Side-chain replacements in a minibinder against a Streptomycetaceae NUDIX hydrolase

The target is a NUDIX hydrolase from Streptomycetaceae, possibly a single domain of a larger protein. The binder is a helical miniprotein of 89 residues.

Target sequence: MSAEESAASTNRHVESGTRGVLNVVGVHLYAEDSRGRVLLGLRHPDSLYAPSTHHFLAGHCEQESAVACLVREAREEAGLVIHPDDVEFAHAVHLLDAPGTCPRMQMIFRARRWTGTPEVREPDKCLGWGWWHPHDLPEPTVPYTRTAIDAIQAGRLYSEFGWT

Starting binder: MRSRRDRRSRRDRREERMRKLRKKMRKILREVEEMFAELLEILEDEDILRAVQEAYSLAMFYLEFHSDEEAHEKLKATRAFLKEVLKEQ

The site on the target consists largely of loops, including H44 to Y49, D97 to C102 and P123 to K125, together with strand residues such as R43, H60 and R104 and the helical Y144. The binder meets it mainly through its first two helices. Each round modifies the parent, meaning the best design so far. All structures and effects come from computational prediction, and none has been confirmed by experiment.

1. F61V, in the binder's second helix, is favored by the calculation. The phenylalanine lies against target V24, H60 and R104, while the valine keeps V24 and H60 and loses R104. A compact hydrophobic group may fit this spot more easily than a ring. The variant becomes the parent.

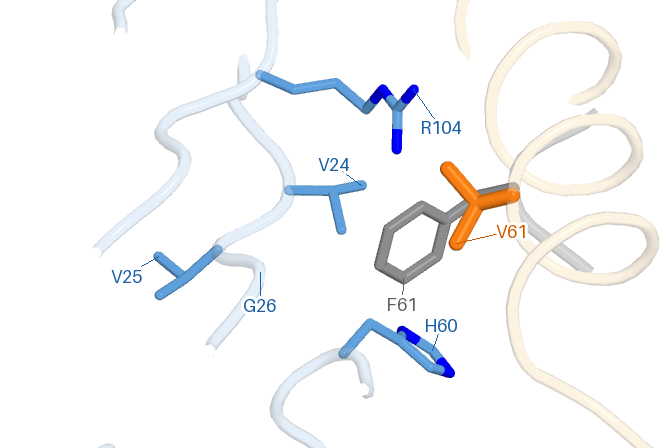
F61V near target V24, H60 and R104, with the old side chain in gray, the new one in orange and target residues in blue. Throughout, dashed lines are the polar contacts of just the one model drawn; the text counts only contacts that most of the models share.

2. R22Y, in the first helix, is expected to hurt. The arginine hydrogen-bonds to target H44 and the D124 backbone and rests against D46 and L48. Tyrosine retains only the D46 and D124 contacts. Binder L29 reaches target L48, but binder R26 loses its bond to the target D46 backbone, so in this parent the exchange appears to cost polar anchoring.

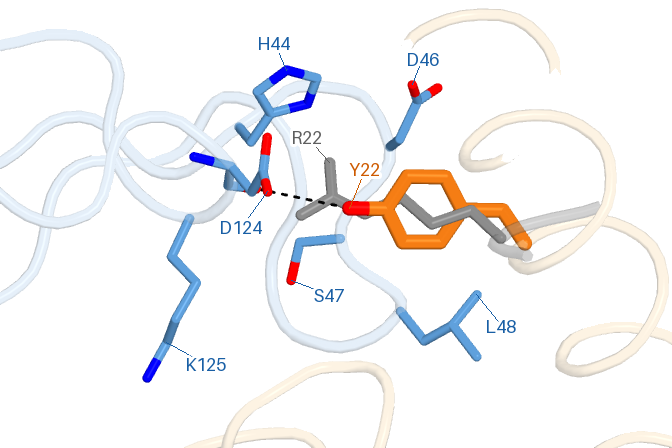
R22Y with target H44, D46, L48 and D124.

3. E64D is strongly disfavored. In the second helix, the glutamate forms a salt bridge with target R104, hydrogen-bonds to Y144, lies against Y49 and bonds to R43 through its backbone. Aspartate pairs with both arginines and keeps Y49, but loses Y144 and the backbone bond; binder R22 also releases target H44. Since the charge is unchanged, the reach of the longer side chain probably matters.

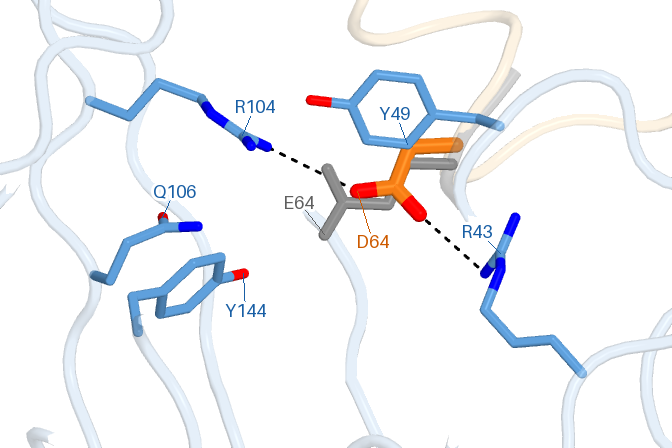
E64D with target R43, Y49, R104 and Y144.

4. R50Y+Y56M+S57P is predicted to be highly deleterious, and the complex can no longer be modelled with confidence. In the parent, binder R50 only grazes the target, Y56 rests on target T101, and S57 hydrogen-bonds to the target C102 backbone. Proline could remove that bond and distort the second helix, although its effect cannot be separated from the other replacements.

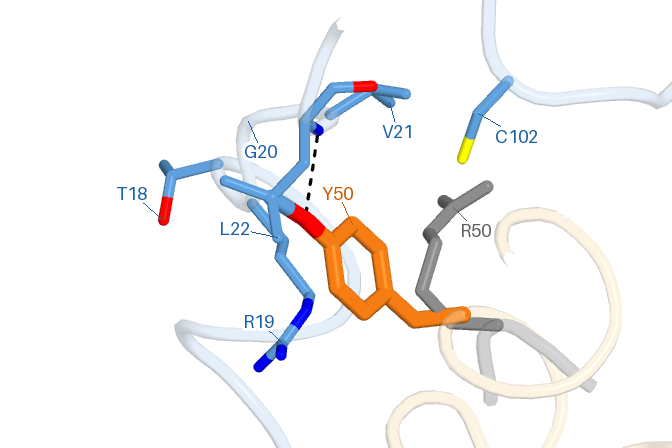
R50Y beside target T18, R19, G20 and V21.

5. F36D is far inferior by the score and yields no reliable pose. This first-helix phenylalanine covers target G100 and T101. A small, charged carboxylate is presumably a poor substitute for a nonpolar face laid against that loop.

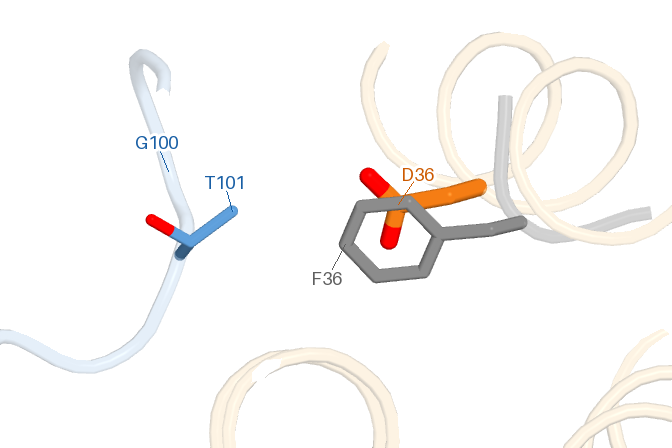
F36D with target G100 and T101.

6. The calculation also strongly disfavors F36Y. The added hydroxyl allows a hydrogen bond to the target G100 backbone, but the ring's packing on G100 and T101 disappears, as does that of binder L40 on G100 and binder M18 on target D124. Binder R22 gains a bond to the target D46 backbone. The new polar contacts do not seem to repay the lost packing.

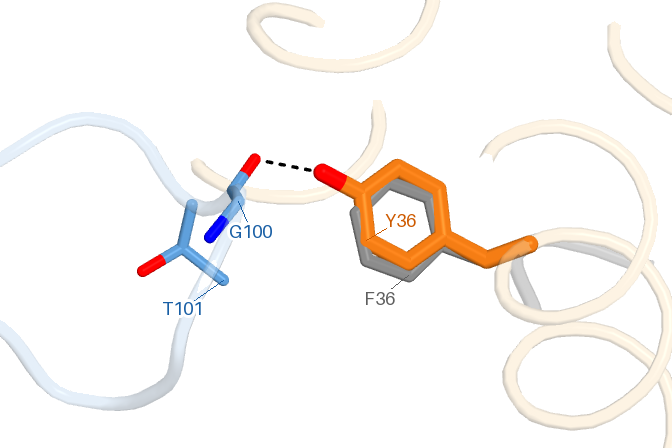
F36Y with target G100 and T101.

7. E46P+I48T+L63A, all in the second helix, is expected to hurt considerably. Binder positions 46 and 48 have little or no contact with the target, and A63 still touches target L48, as the leucine does. Elsewhere, the hydrogen bonds from binder R22 to target H44 and from binder E64 to target Y144 are lost. Altered helix packing is a possible cause, but no single replacement can be blamed.

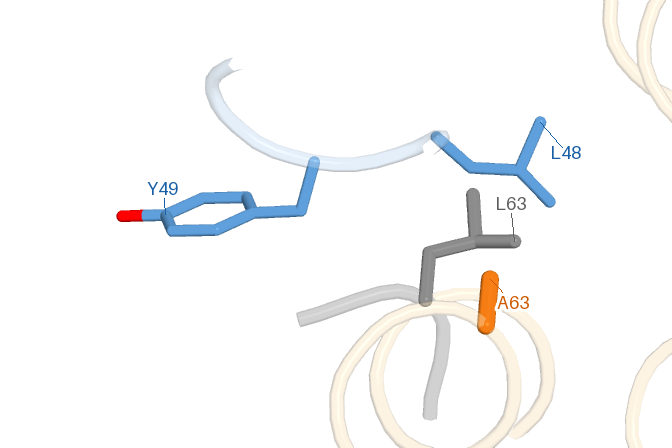
L63A with target L48 and Y49.

8. L63Y alone is predicted to be severely deleterious, leaving the binder's placement uncertain. The leucine makes an aliphatic contact with target L48, and a larger ring with a polar tip may not fit the same space.

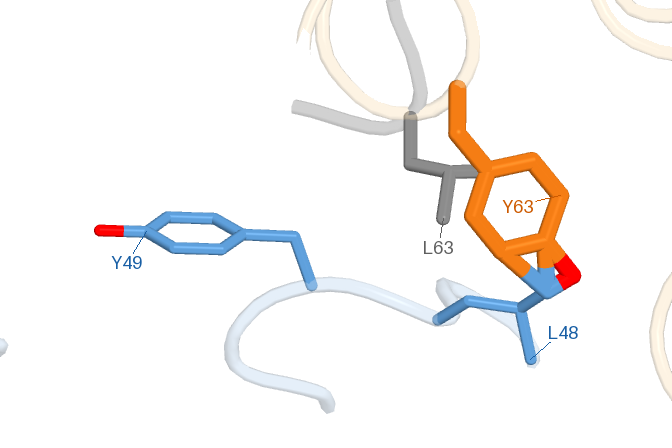
L63Y with target L48 and Y49.

9. R19K+F36Q+F65E is much inferior to the parent by the score. Binder position 19 stays at the fringe of target D46. Like the earlier tyrosine, Q36 trades packing for a bond to the target G100 backbone. Binder F65 lies across target A58, G59 and H60; the glutamate gains hydrogen bonds to H60, but loses A58 and brings its charge near target E73. The bond from binder E64 to target Y144 also breaks. Lost nonpolar surface and charge repulsion may both contribute.

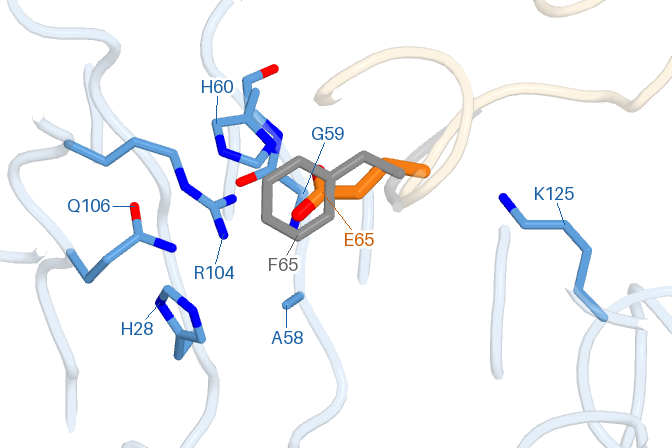
F65E with target A58, G59, H60 and K125.

10. Q53L is expected to hurt greatly and gives no dependable model of the complex. The glutamine, in the second helix, touches target G100 and hydrogen-bonds to its backbone. Leucine is similar in size but cannot form that bond, which suggests that it helps position the binder on the loop.

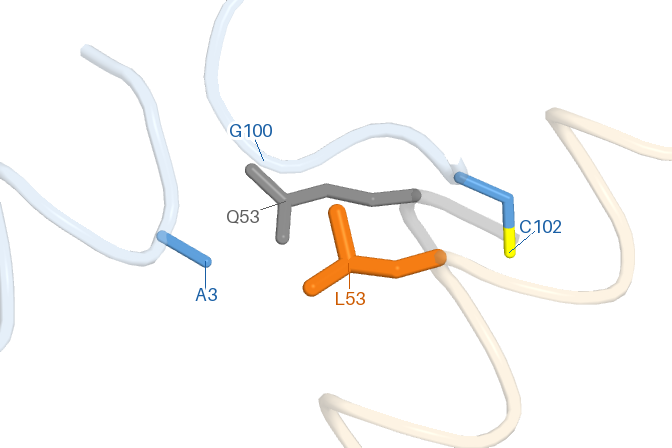
Q53L with target G100 and C102.

11. E54L+L63V+F65Y is disfavored by the calculation. Binder L54 adds target L22 to its existing contact with C102, V63 stays on target L48, and Y65 reproduces the phenylalanine's contacts. However, binder R22 and E64 again lose their hydrogen bonds to target H44 and Y144. These indirect losses may outweigh the added packing, though which replacement causes them is unresolved.

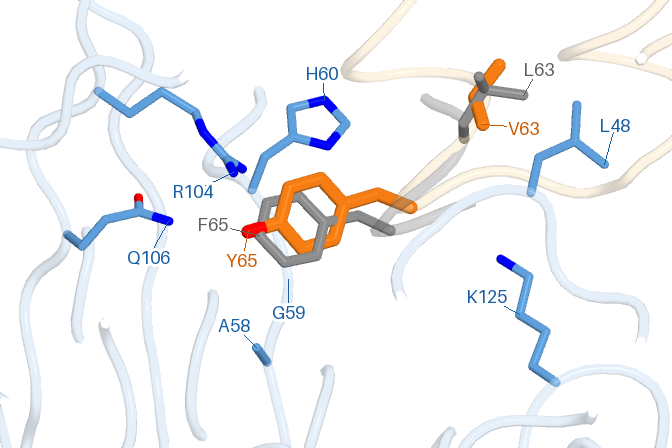
F65Y and L63V with target L48, A58, G59 and H60.

12. R14N is predicted to be neutral. In this comparison neither residue holds a persistent contact from its place in the first helix, and a new bond from binder E46 to the target G17 backbone brings no evident benefit. The parent keeps its arginine.

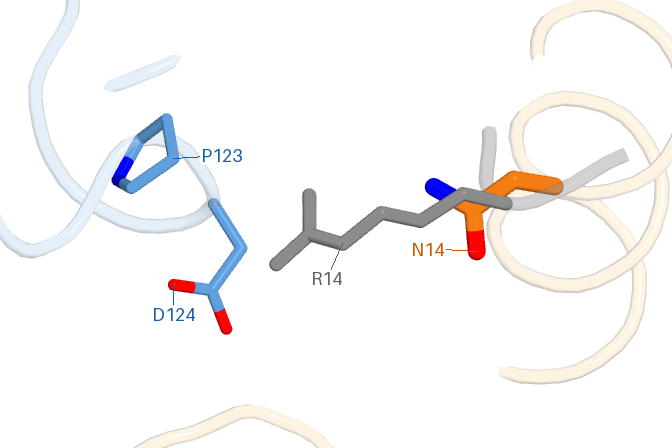
R14N near target P123 and D124.

13. Y62L is markedly inferior by the score. The tyrosine has no stable contact with the target, and the leucine only brushes target H60. Binder R19 even gains a salt bridge to target D46, so the contacts do not explain the result. The ring may instead support the binder's own fold.

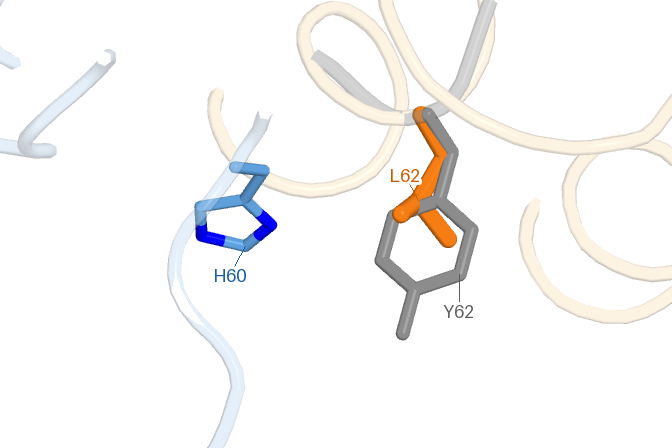
Y62L near target H60.

14. D68P, at the beginning of the third helix, is predicted to be beneficial. The aspartate sits close to the like charge of target D124, whereas proline packs against that residue. Relief of repulsion is a plausible reason, and proline is generally well accommodated at the start of a helix. Binder L63 also gains a backbone bond to target R43 and binder L29 meets target L48, while binder R22 leaves L48 and exchanges its bond to target H44 for packing. This variant is the new parent.

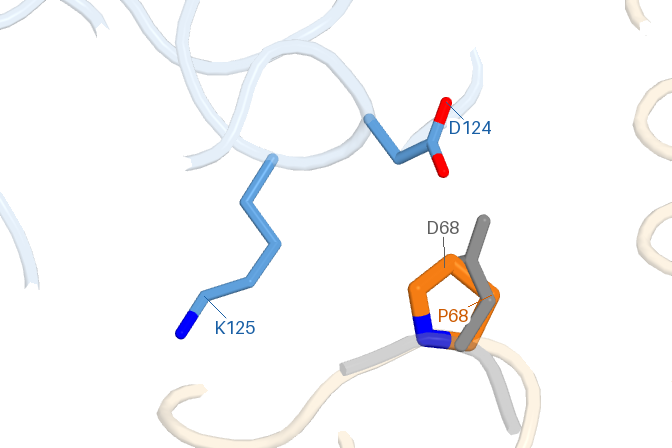
D68P with target D124 and K125.

15. The calculation favors M18I+R22Y+M60I. Binder I18 preserves the methionine's contact with target D124. Y22 keeps the arginine's contacts with target H44, D46 and D124 and adds S47. In the second helix, I60 reaches target Y49 and D97, where the methionine has no lasting contact. R22Y alone was disfavored in round 2, but the present parent already lacks the H44 hydrogen bond, so the exchange may now cost less. Alternatively, the isoleucines may offset it. All three replacements are carried forward, with none individually credited.

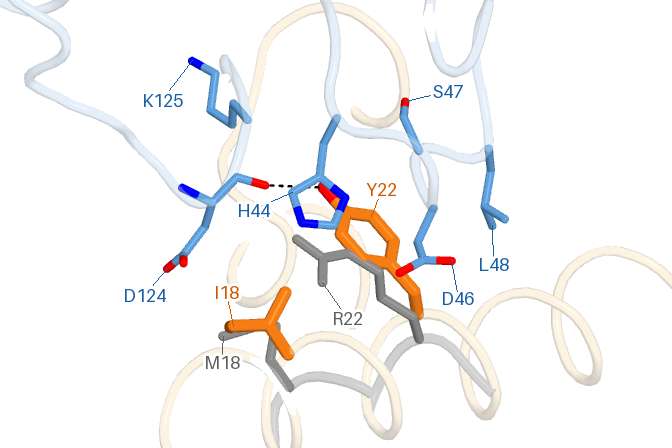
R22Y and M18I with target H44, D46, S47 and D124.

16. M1G makes essentially no difference to the score. Neither residue engages the target from the binder's N-terminus, and the parent is retained.

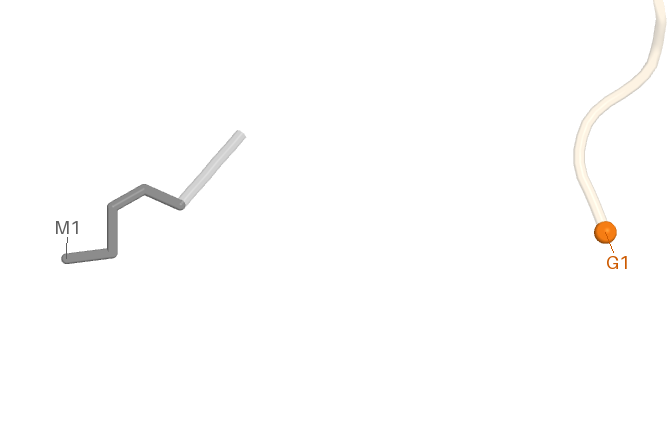
M1G, with the old binder overlaid on the new pose and no target residue near enough to draw.

The best design is that of round 15, carrying M18I+R22Y+M60I+F61V+D68P. It is far superior to the starting binder by the score, and its interface is predicted with confidence.

Final binder: MRSRRDRRSRRDRREERIRKLYKKMRKILREVEEMFAELLEILEDEDILRAVQEAYSLAIVYLEFHSPEEAHEKLKATRAFLKEVLKEQ

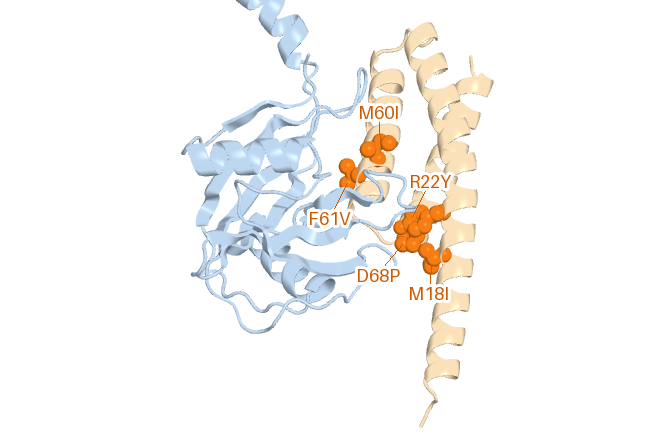
The final complex, with the target in pale blue, the binder in pale orange and side chains that differ from the start as orange spheres.

For this target, the predictions favor a few well-placed polar groups amid closely fitted nonpolar side chains. The main polar anchors are binder E64, long enough to reach both target R104 and Y144, and binder Q53, bonded to the target G100 backbone. Binder S57 adds a bond to the target C102 backbone, although it is never varied alone.

Among the nonpolar positions, the predictions favor phenylalanine at binder 36 against target G100, a small valine at 61 against target V24 and H60, and leucine at 63 against target L48. Proline suits binder 68 beside target D124. With less certainty, they support a ring at binder 65 over target A58 to H60, and I18, Y22 and I60 as a set. Binder Y62 is best preserved despite its lack of direct contact.

The predictions argue against polar groups at binder 36, loss of hydrogen bonding at 53, a bulky ring at 63, a shorter acid at 64, and placing carboxylates near target D124 or, more tentatively, E73. A new hydrogen bond or salt bridge is not in itself expected to help when established contacts are lost in exchange.